Client: How does an antibody grip a surface that mixes exposed backbone and small nonpolar patches with charged side chains? The site spans loops and helices of the thiol:disulfide interchange protein DsbG from Acidithiobacillus.

The target sequence is: MDPNCIWCHRFYEKAMPLVRSGKLHLRVALVGYLKPTSAAKAAAILAAENPAQALAFDESHFNVITEEGGIRPDYQAPLAIRRAVSDNTQLLAETGEEATPTLLYYTKAKRWHLQHGLGLLGLHNILATIA

The starting antibody Fv is: VH: EVQLVESGGGLVKPGGSLRLSCAASGFTFSEYYMHWVRQTPEKRLEWVATIDFYGLEKYFPDSVKGRFTISRDNAKNSLYLQMNSLRAEDTAVYYCARGYRLDGSYRWVGMDVWGQGTTVTVSS VL: DIVMTQTPLSLSVTPGQPASISCKSSQRVPYSGGKSRLNWYLQKPGQSPQLLIYYASNRFSGVPDRFSGSGSGTDFTLKISRVEAEDVGVYYCMQSRITRATFGGGTKVEIK

The two are predicted to dock like this:
């Protein structure tokens, strides 16, 4: 996910009720390439004492008009955190498409599926195929 | 009048170091990815480094990773390439280049502005 | 790493005639929004490279419409419908993702 991605925000809004109810287990890799503040916001989230709560803050304060996450950017994040963000961005780039969100899930057919974006049916279609 | 001007090239012995500079003008420098690209004597183009808007993310090919460092100073509209442990195969003309942005996007899809280049020669 | 192979290595063209340059990648060229992240550059004699084509087929601002790009996946082509004297130089393809780029070896275009 990129902190400034409106499609990531829409995914987060739809996914989090399912995570809270236990219907979905979600692991998030933060990338930082869409906007000038993206990397610094991703670093702020990863550097937080509770990264999940920091992500929730970014998404709950997301400005849908400007397409910007609400967390304050951290331009002075530790080197290890900055490297983690760049490694995640590198990993996304290696999939052959720089789409956010990009989803990786294990299917009922006992295979891993990599999906760039949500597709036409979005989260519903993904949930129908998850093992 | 968007402009990039490289400087700092010269002759250096193998194992030596050199710092290249690139002065930017005519655009909002902090809103662009910036790159270094080199051209060998054989006229091959090789991407050397990329840096994001505030220098939080930096990318290099394996051929220079660990030897080269990219940095920027947005207050001075300047891009830098620090080259250490130089080798004969690093001999090239070094260009700084601006990442091309489409309207409404900050992502780069090419390199639309190039400087004139600065020559680095690594020789005994 | 994605290897970019250009053919021919050089091309000698009578003015006003078409020219065609091939760029082949060792793997599918990365894409964004369903478009291949493939560029074409021209380096005229004594000049820096200049962007001609992005997203495989989109002409950069100010590039004449005699230049056209096509292709997808691993096979890409640059065509010049009628070569002019100012089109002389070395043409390079490039694939990119946010985190890296790879150039083709170049194709020299000359006037007969």
């Amino acid at each position: 996910m990129d902190p400034n991605c409106i499609w990531c925000h829409r995914f987060y809004e739809k996914a989090m009720p399912l995570v809270r109810s236990g219907k979905l287990h979600l692991r998030v890799a933060l990338v930082g390439y869409l906007k000038p503040t993206s990397a610094a916001k991703a670093a702020a989230i990863l550097a937080a004492e509770n990264p999940a709560q920091a992500l929730a803050f970014d998404e709950s304060h997301f400005n849908v008009i400007t397409e910007e996450g609400g967390i304050r950017p951290d331009y002075q994040a530790p080197l290890a955190i900055r490297r983690a963000v760049s490694d995640n961005t590198q990993l996304l780039a290696e999939t052959g498409e720089e789409a956010t969100p990009t989803l990786l899930y294990y299917t009922k057919a006992k295979r891993w599926h990599l999906q760039h974006g949500l597709g036409l049916l979005g989260l519903h279609n993904i949930l129908a195929t998850i093992a | 009048e968007v402009q990039l001007v490289e400087s700092g090239g010269g002759l250096v012995k193998p194992g030596g170091s050199l710092r290249l500079s690139c002065a930017a003008s005519g655009f909002t420098f902090s809103e662009y990815y910036m790159h270094w690209v080199r051209q060998t004597p054989e006229k091959r183009l090789e991407w050397v480094a990329t840096i994001d808007f505030y220098g939080l993310e930096k990318y290099f090919p394996d051929s220079v990773k660990g030897r080269f460092t990219i940095s920027r100073d947005n207050a001075k509209n300047s891009l830098y390439l620090q080259m250490n442990s130089l080798r004969a195969e690093d001999t090239a003309v070094y260009y700084c280049a601006r990442g091309y942005r489409l309207d409404g996007s900050y992502r780069w899809v090419g390199m639309d502005v190039w400087g004139q280049g600065t020559t680095v020669t690594v020789s005994s | 790493d994605i290897v970019m192979t250009q053919t021919p290595l050089s091309l000698s063209v009578t003015p006003g005639q078409p020219a065609s340059i091939s760029c082949k990648s060792s793997q599918r060229v990365p894409y964004s929004g369903g478009k291949s992240r493939l560029n074409w550059y021209l380096q005229k004699p004594g000049q820096s490279p200049q962007l001609l084509i992005y997203y495989a087929s989109n002409r950069f601002s100010g590039v004449p419409d005699r230049f056209s790009g096509s292709g997808s996946g691993t096979d890409f082509t640059l065509k010049i419908s009628r070569v002019e004297a100012e089109d002389v130089g070395v043409y390079y393809c490039m694939q990119s993702r946010i985190t890296r780029a790879t150039f083709g070896g170049g194709t020299k275009v000359e006037i007969k």

Consultant: Burying nonpolar surface generally helps, while polar groups need partners to replace the water they lose. All structures and outcomes here are predictions, with no measurements behind them. Numbering is sequential along each chain, and residues without a heavy-chain or light-chain label belong to the target.

Client: The first round is light-chain R28H+P30L. The arginine grazes T95 and G96, and the proline grazes G96. How would the pair change engagement with the target?

Consultant: It weakens predicted engagement, so the start remains the running best. No reliable pose emerges, and such marginal contacts explain little. Losing proline might loosen the loop, but neither substitution is tested alone.

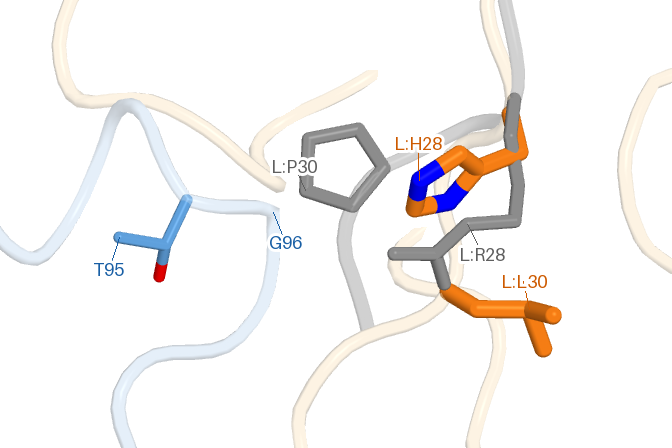
Light-chain R28H+P30L is overlaid on the earlier pose near T95 and G96, with old side chains gray, new ones orange and target residues blue. Only one of the repeated predictions is pictured each time, with dashes for its possible hydrogen bonds; only those that persist from model to model count as bonds in the text.

Client: In heavy-chain G55L+Y106S, the glycine just reaches R82, while the tyrosine rests against K35 and P36. Does this variant show enhanced affinity over the running best?

Consultant: No, predicted affinity is diminished, and the pair is dropped. Its placement is uncertain. Serine may leave K35 and P36 uncovered, or leucine may strain a turn suited to glycine.

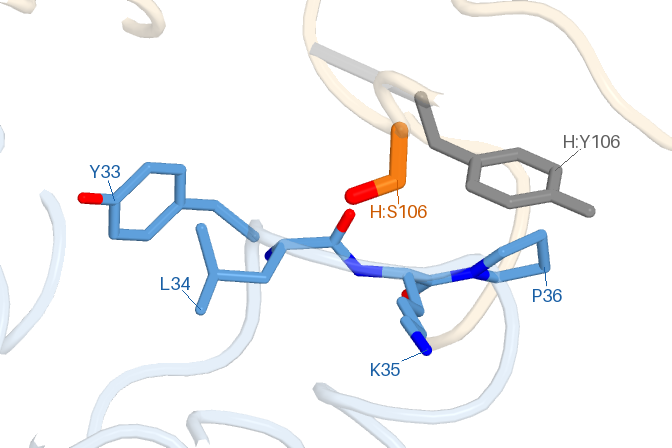
Heavy-chain Y106S is overlaid on the earlier pose beside target Y33, L34, K35 and P36.

Client: Heavy-chain R107 lies against target Y33 and L34. Does heavy-chain R107F confer improved recognition?

Consultant: No, modelled recognition worsens, so arginine stays. There is no dependable pose to inspect, but a rigid ring may fit here less well than a flexible, positively charged side chain.

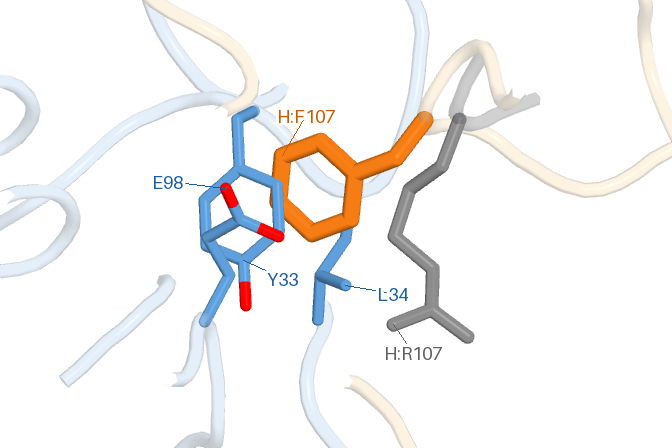
Heavy-chain R107F is overlaid on the earlier pose near target Y33, L34 and E98.

Client: Heavy-chain Y33, in CDR-H1, only brushes the target's G32 and Y33. How would heavy-chain Y33A change engagement?

Consultant: It is predicted to weaken engagement, and tyrosine is kept. The variant cannot be placed with confidence. The ring may support neighboring binder loops more than its sparse target contacts suggest.

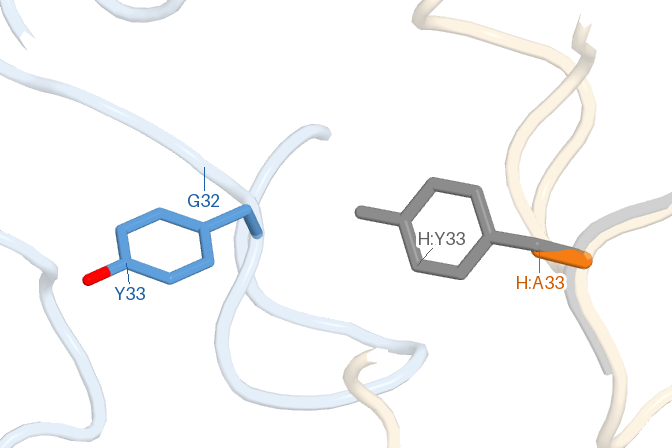
Heavy-chain Y33A is overlaid on the earlier pose beside target G32 and Y33.

Client: Light-chain Y31, in CDR-L1, makes a backbone-to-backbone hydrogen bond with G96. Does light-chain Y31K show enhanced affinity?

Consultant: Yes, predicted affinity is enhanced, and this becomes the running best. Lysine keeps that bond, adds another between its backbone and that of E98, and settles against E97. A more flexible side chain probably lets the two loops align more closely.

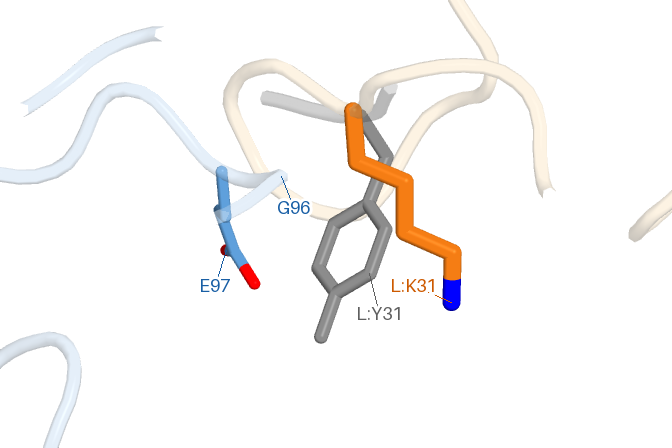
Light-chain Y31K is shown with target G96 and E97.

Client: Light-chain K31L removes the charge from that residue alongside G96, E97 and E98. Does it improve recognition?

Consultant: No, computed recognition is essentially unaffected, so lysine stays. Leucine retains the G96 bond and E97 packing but lacks the E98 bond. Elsewhere, heavy-chain E57 trades its T89 hydrogen bond for one to the S86 backbone and meets V85. Positive charge therefore seems unnecessary at light-chain position 31, despite the acidic neighbors.

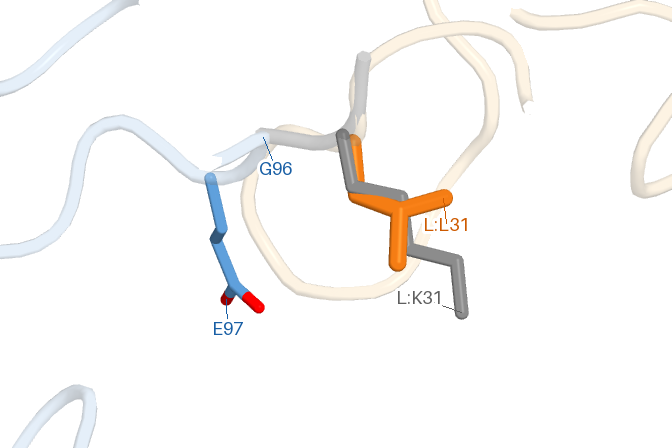
Light-chain K31L is shown with target G96 and E97.

Client: Heavy-chain E57, in CDR-H2, touches A39 and S86 and hydrogen-bonds to T89. How would heavy-chain E57M change engagement?

Consultant: It greatly strengthens predicted engagement and is carried forward. Methionine contacts A39, S86 and T89 and extends to target G32 and Y33. Heavy-chain Y59 also gains a hydrogen bond to the S86 backbone and packing against Q90. Glutamate probably pays heavily to bury its charge without a positive partner, whereas methionine fills the space without that cost.

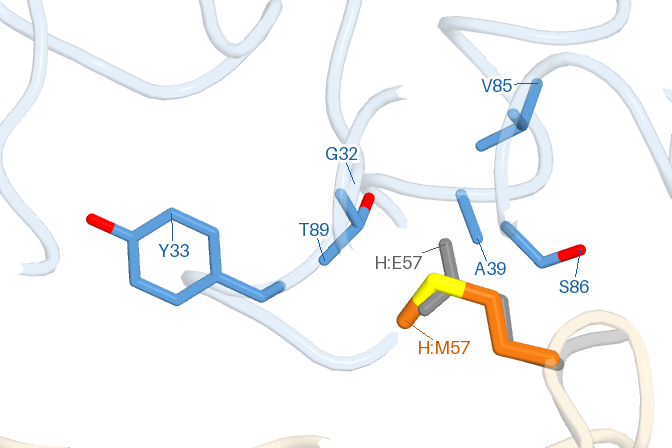
Heavy-chain E57M is shown among target G32, Y33, A39, V85, S86 and T89.

Client: In light-chain G34R+R97S, the glycine skims E97 and the outgoing arginine leans on A93. Is affinity enhanced over the running best?

Consultant: Yes, it is predicted to be, and both substitutions are kept. The new arginine still only skims E97, and the serine hardly reaches A93 and E98. However, heavy-chain R107 gains a salt bridge to E98, and light-chain S32 packs against that same glutamate. The benefit may come from this rearrangement, though neither substitution can take sole credit.

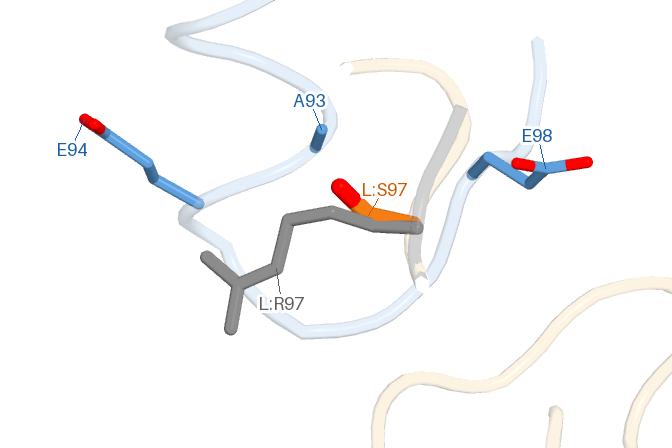
Light-chain R97S is shown with target A93, E94 and E98.

Client: Heavy-chain D52 sits at the edge of contact with A39. Does heavy-chain D52E confer improved recognition?

Consultant: No, predicted recognition is about the same, so aspartate remains. The longer glutamate packs against A39, and the backbone of heavy-chain L56 gains a hydrogen bond to S86. The cost of drawing a charge toward the interface may cancel those gains.

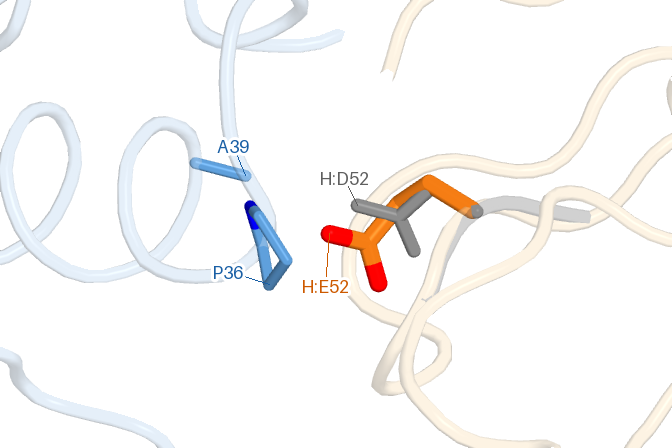
Heavy-chain D52E is shown with target P36 and A39.

Client: Heavy-chain R107 now pairs with E98 while covering target Y33 and L34. How would heavy-chain R107K change engagement?

Consultant: It leaves modelled engagement about unchanged, and the running best stands. Lysine keeps the contact with target Y33 but loses L34 and the salt bridge, while light-chain S32 gains a hydrogen bond to E98. That salt bridge thus appears replaceable. Given the earlier phenylalanine result, a flexible cationic side chain may be what suits this position.

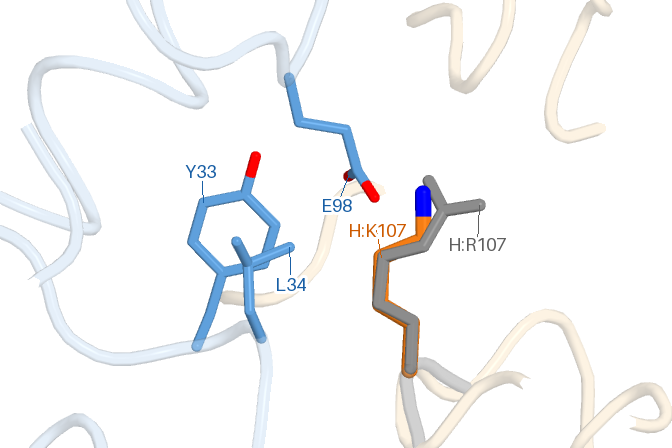
Heavy-chain R107K is shown with target Y33, L34 and E98.

Client: In light-chain S32H+I98K, both original residues press against E98, and the isoleucine also meets target Y33. Does the variant show enhanced affinity?

Consultant: No, expected affinity is sharply diminished, and neither substitution is kept. No trustworthy pose results. Lysine may bury a charge where isoleucine offers nonpolar packing, or histidine may crowd E98, but the effects cannot be separated.

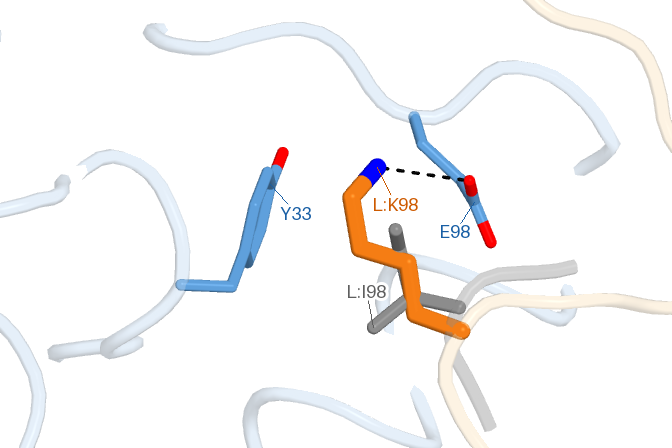
Light-chain I98K is overlaid on the earlier pose beside target Y33 and E98.

Client: In the running best, heavy-chain Y33 hydrogen-bonds to the backbone of target Y33. Does heavy-chain Y33K improve recognition?

Consultant: No, predicted recognition worsens greatly, so tyrosine stays. Lysine loses the bond and makes only glancing contact with that residue. Since alanine also fares worse, the ring's bulk and the hydroxyl it positions probably both matter.

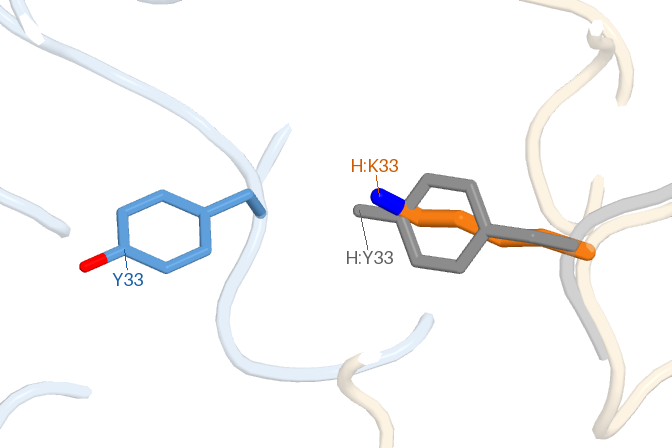
Heavy-chain Y33K is shown with target Y33.

Client: In light-chain K31H+T99M, the lysine pairs with the G96 and E98 backbones and touches E97, while the threonine sits against T89 and Q90. How would engagement change?

Consultant: Computed engagement weakens greatly, and the pair is set aside. Histidine keeps the lysine's contacts and adds packing and a hydrogen bond at G96. Methionine additionally reaches S86, and the light-chain G33 backbone bonds to E97. Yet heavy-chain M57 loses its packing against target G32, Y33 and T89. The new methionine may displace it, although histidine could also contribute. Local gains can apparently be outweighed by losses nearby.

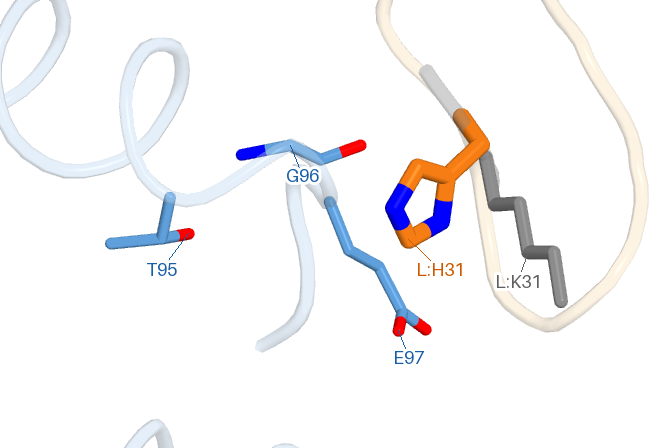
Light-chain K31H is shown with target T95, G96 and E97.

Client: Heavy-chain Y59 lies along S86 and Q90 and hydrogen-bonds to the S86 backbone. Does heavy-chain Y59Q show enhanced affinity?

Consultant: No, predicted affinity is much diminished, so the running best holds. Glutamine hydrogen-bonds to S86 but loses the ring's packing. Heavy-chain Y33 also loses its bond to the target backbone, and heavy-chain M57 loses target G32 and Y33. The ring plausibly braces this whole cluster.

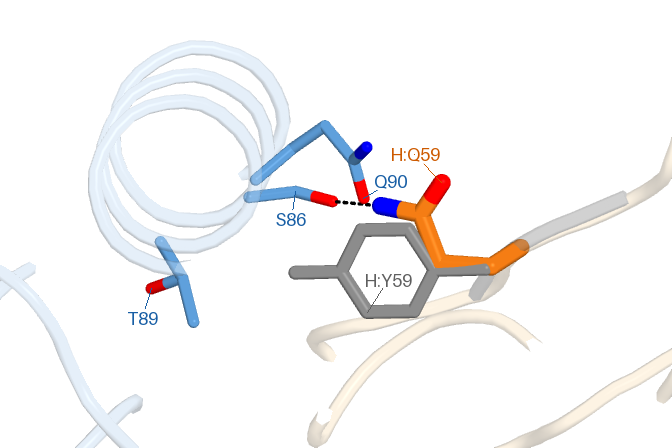
Heavy-chain Y59Q is shown with target S86, T89 and Q90.

Client: Heavy-chain Y59R replaces the same tyrosine at S86 and Q90. Does it confer improved recognition?

Consultant: No, modelled recognition is far worse, and tyrosine is retained. Arginine hydrogen-bonds to S86, touches Q90 and forms a salt bridge with D87, but heavy-chain Y33 and M57 suffer the same losses as with glutamine. A new charge pair seems unable to replace the ring's support.

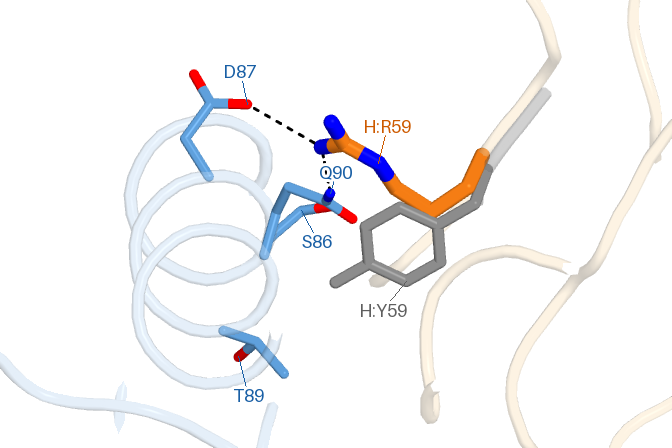
Heavy-chain Y59R is shown with target S86, D87, T89 and Q90.

Client: Which design ranks best overall?

Consultant: The one carrying heavy-chain E57M and light-chain Y31K+G34R+R97S. It is predicted to bind far better than the start, with moderate confidence in the modelled interface.

Its sequence is: VH: EVQLVESGGGLVKPGGSLRLSCAASGFTFSEYYMHWVRQTPEKRLEWVATIDFYGLMKYFPDSVKGRFTISRDNAKNSLYLQMNSLRAEDTAVYYCARGYRLDGSYRWVGMDVWGQGTTVTVSS VL: DIVMTQTPLSLSVTPGQPASISCKSSQRVPKSGRKSRLNWYLQKPGQSPQLLIYYASNRFSGVPDRFSGSGSGTDFTLKISRVEAEDVGVYYCMQSSITRATFGGGTKVEIK

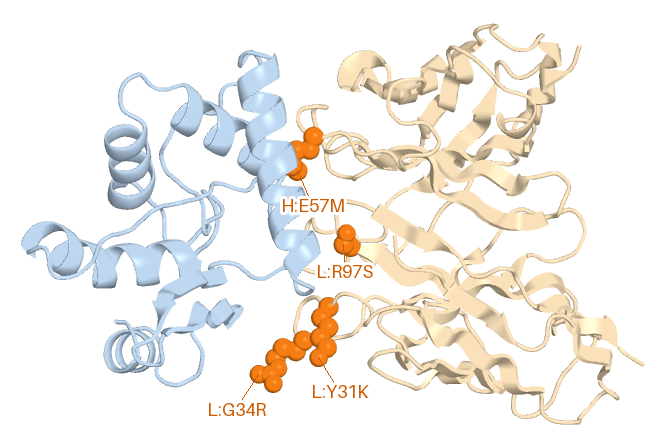
The final complex shows the target in pale blue and the binder in pale orange, with side chains that differ from the start as orange spheres.

Client: What does this target want from a binder?

Consultant: The predictions favor a flexible nonpolar side chain at heavy-chain 57, reaching between the target's G32 and Y33 and the helix bearing S86, supported by tyrosines at heavy-chain 33 and 59. Heavy-chain F53, Y54 and Y106 cover the region around P36, and heavy-chain L56 covers A39 and A40, though none is tested alone. Heavy-chain 107 accepts arginine or lysine.

Along the acidic loop, the predictions favor backbone pairing with G96 from lysine or leucine at light-chain 31, with light-chain S32, R37 and I98 surrounding E98.

They disfavor glutamate at heavy-chain 57, phenylalanine at heavy-chain 107 and loss of either supporting tyrosine. Paired substitutions also suggest caution with charge at light-chain 98 and bulk at light-chain 99. Above all, they argue against gaining a contact at the expense of the packing around heavy-chain M57.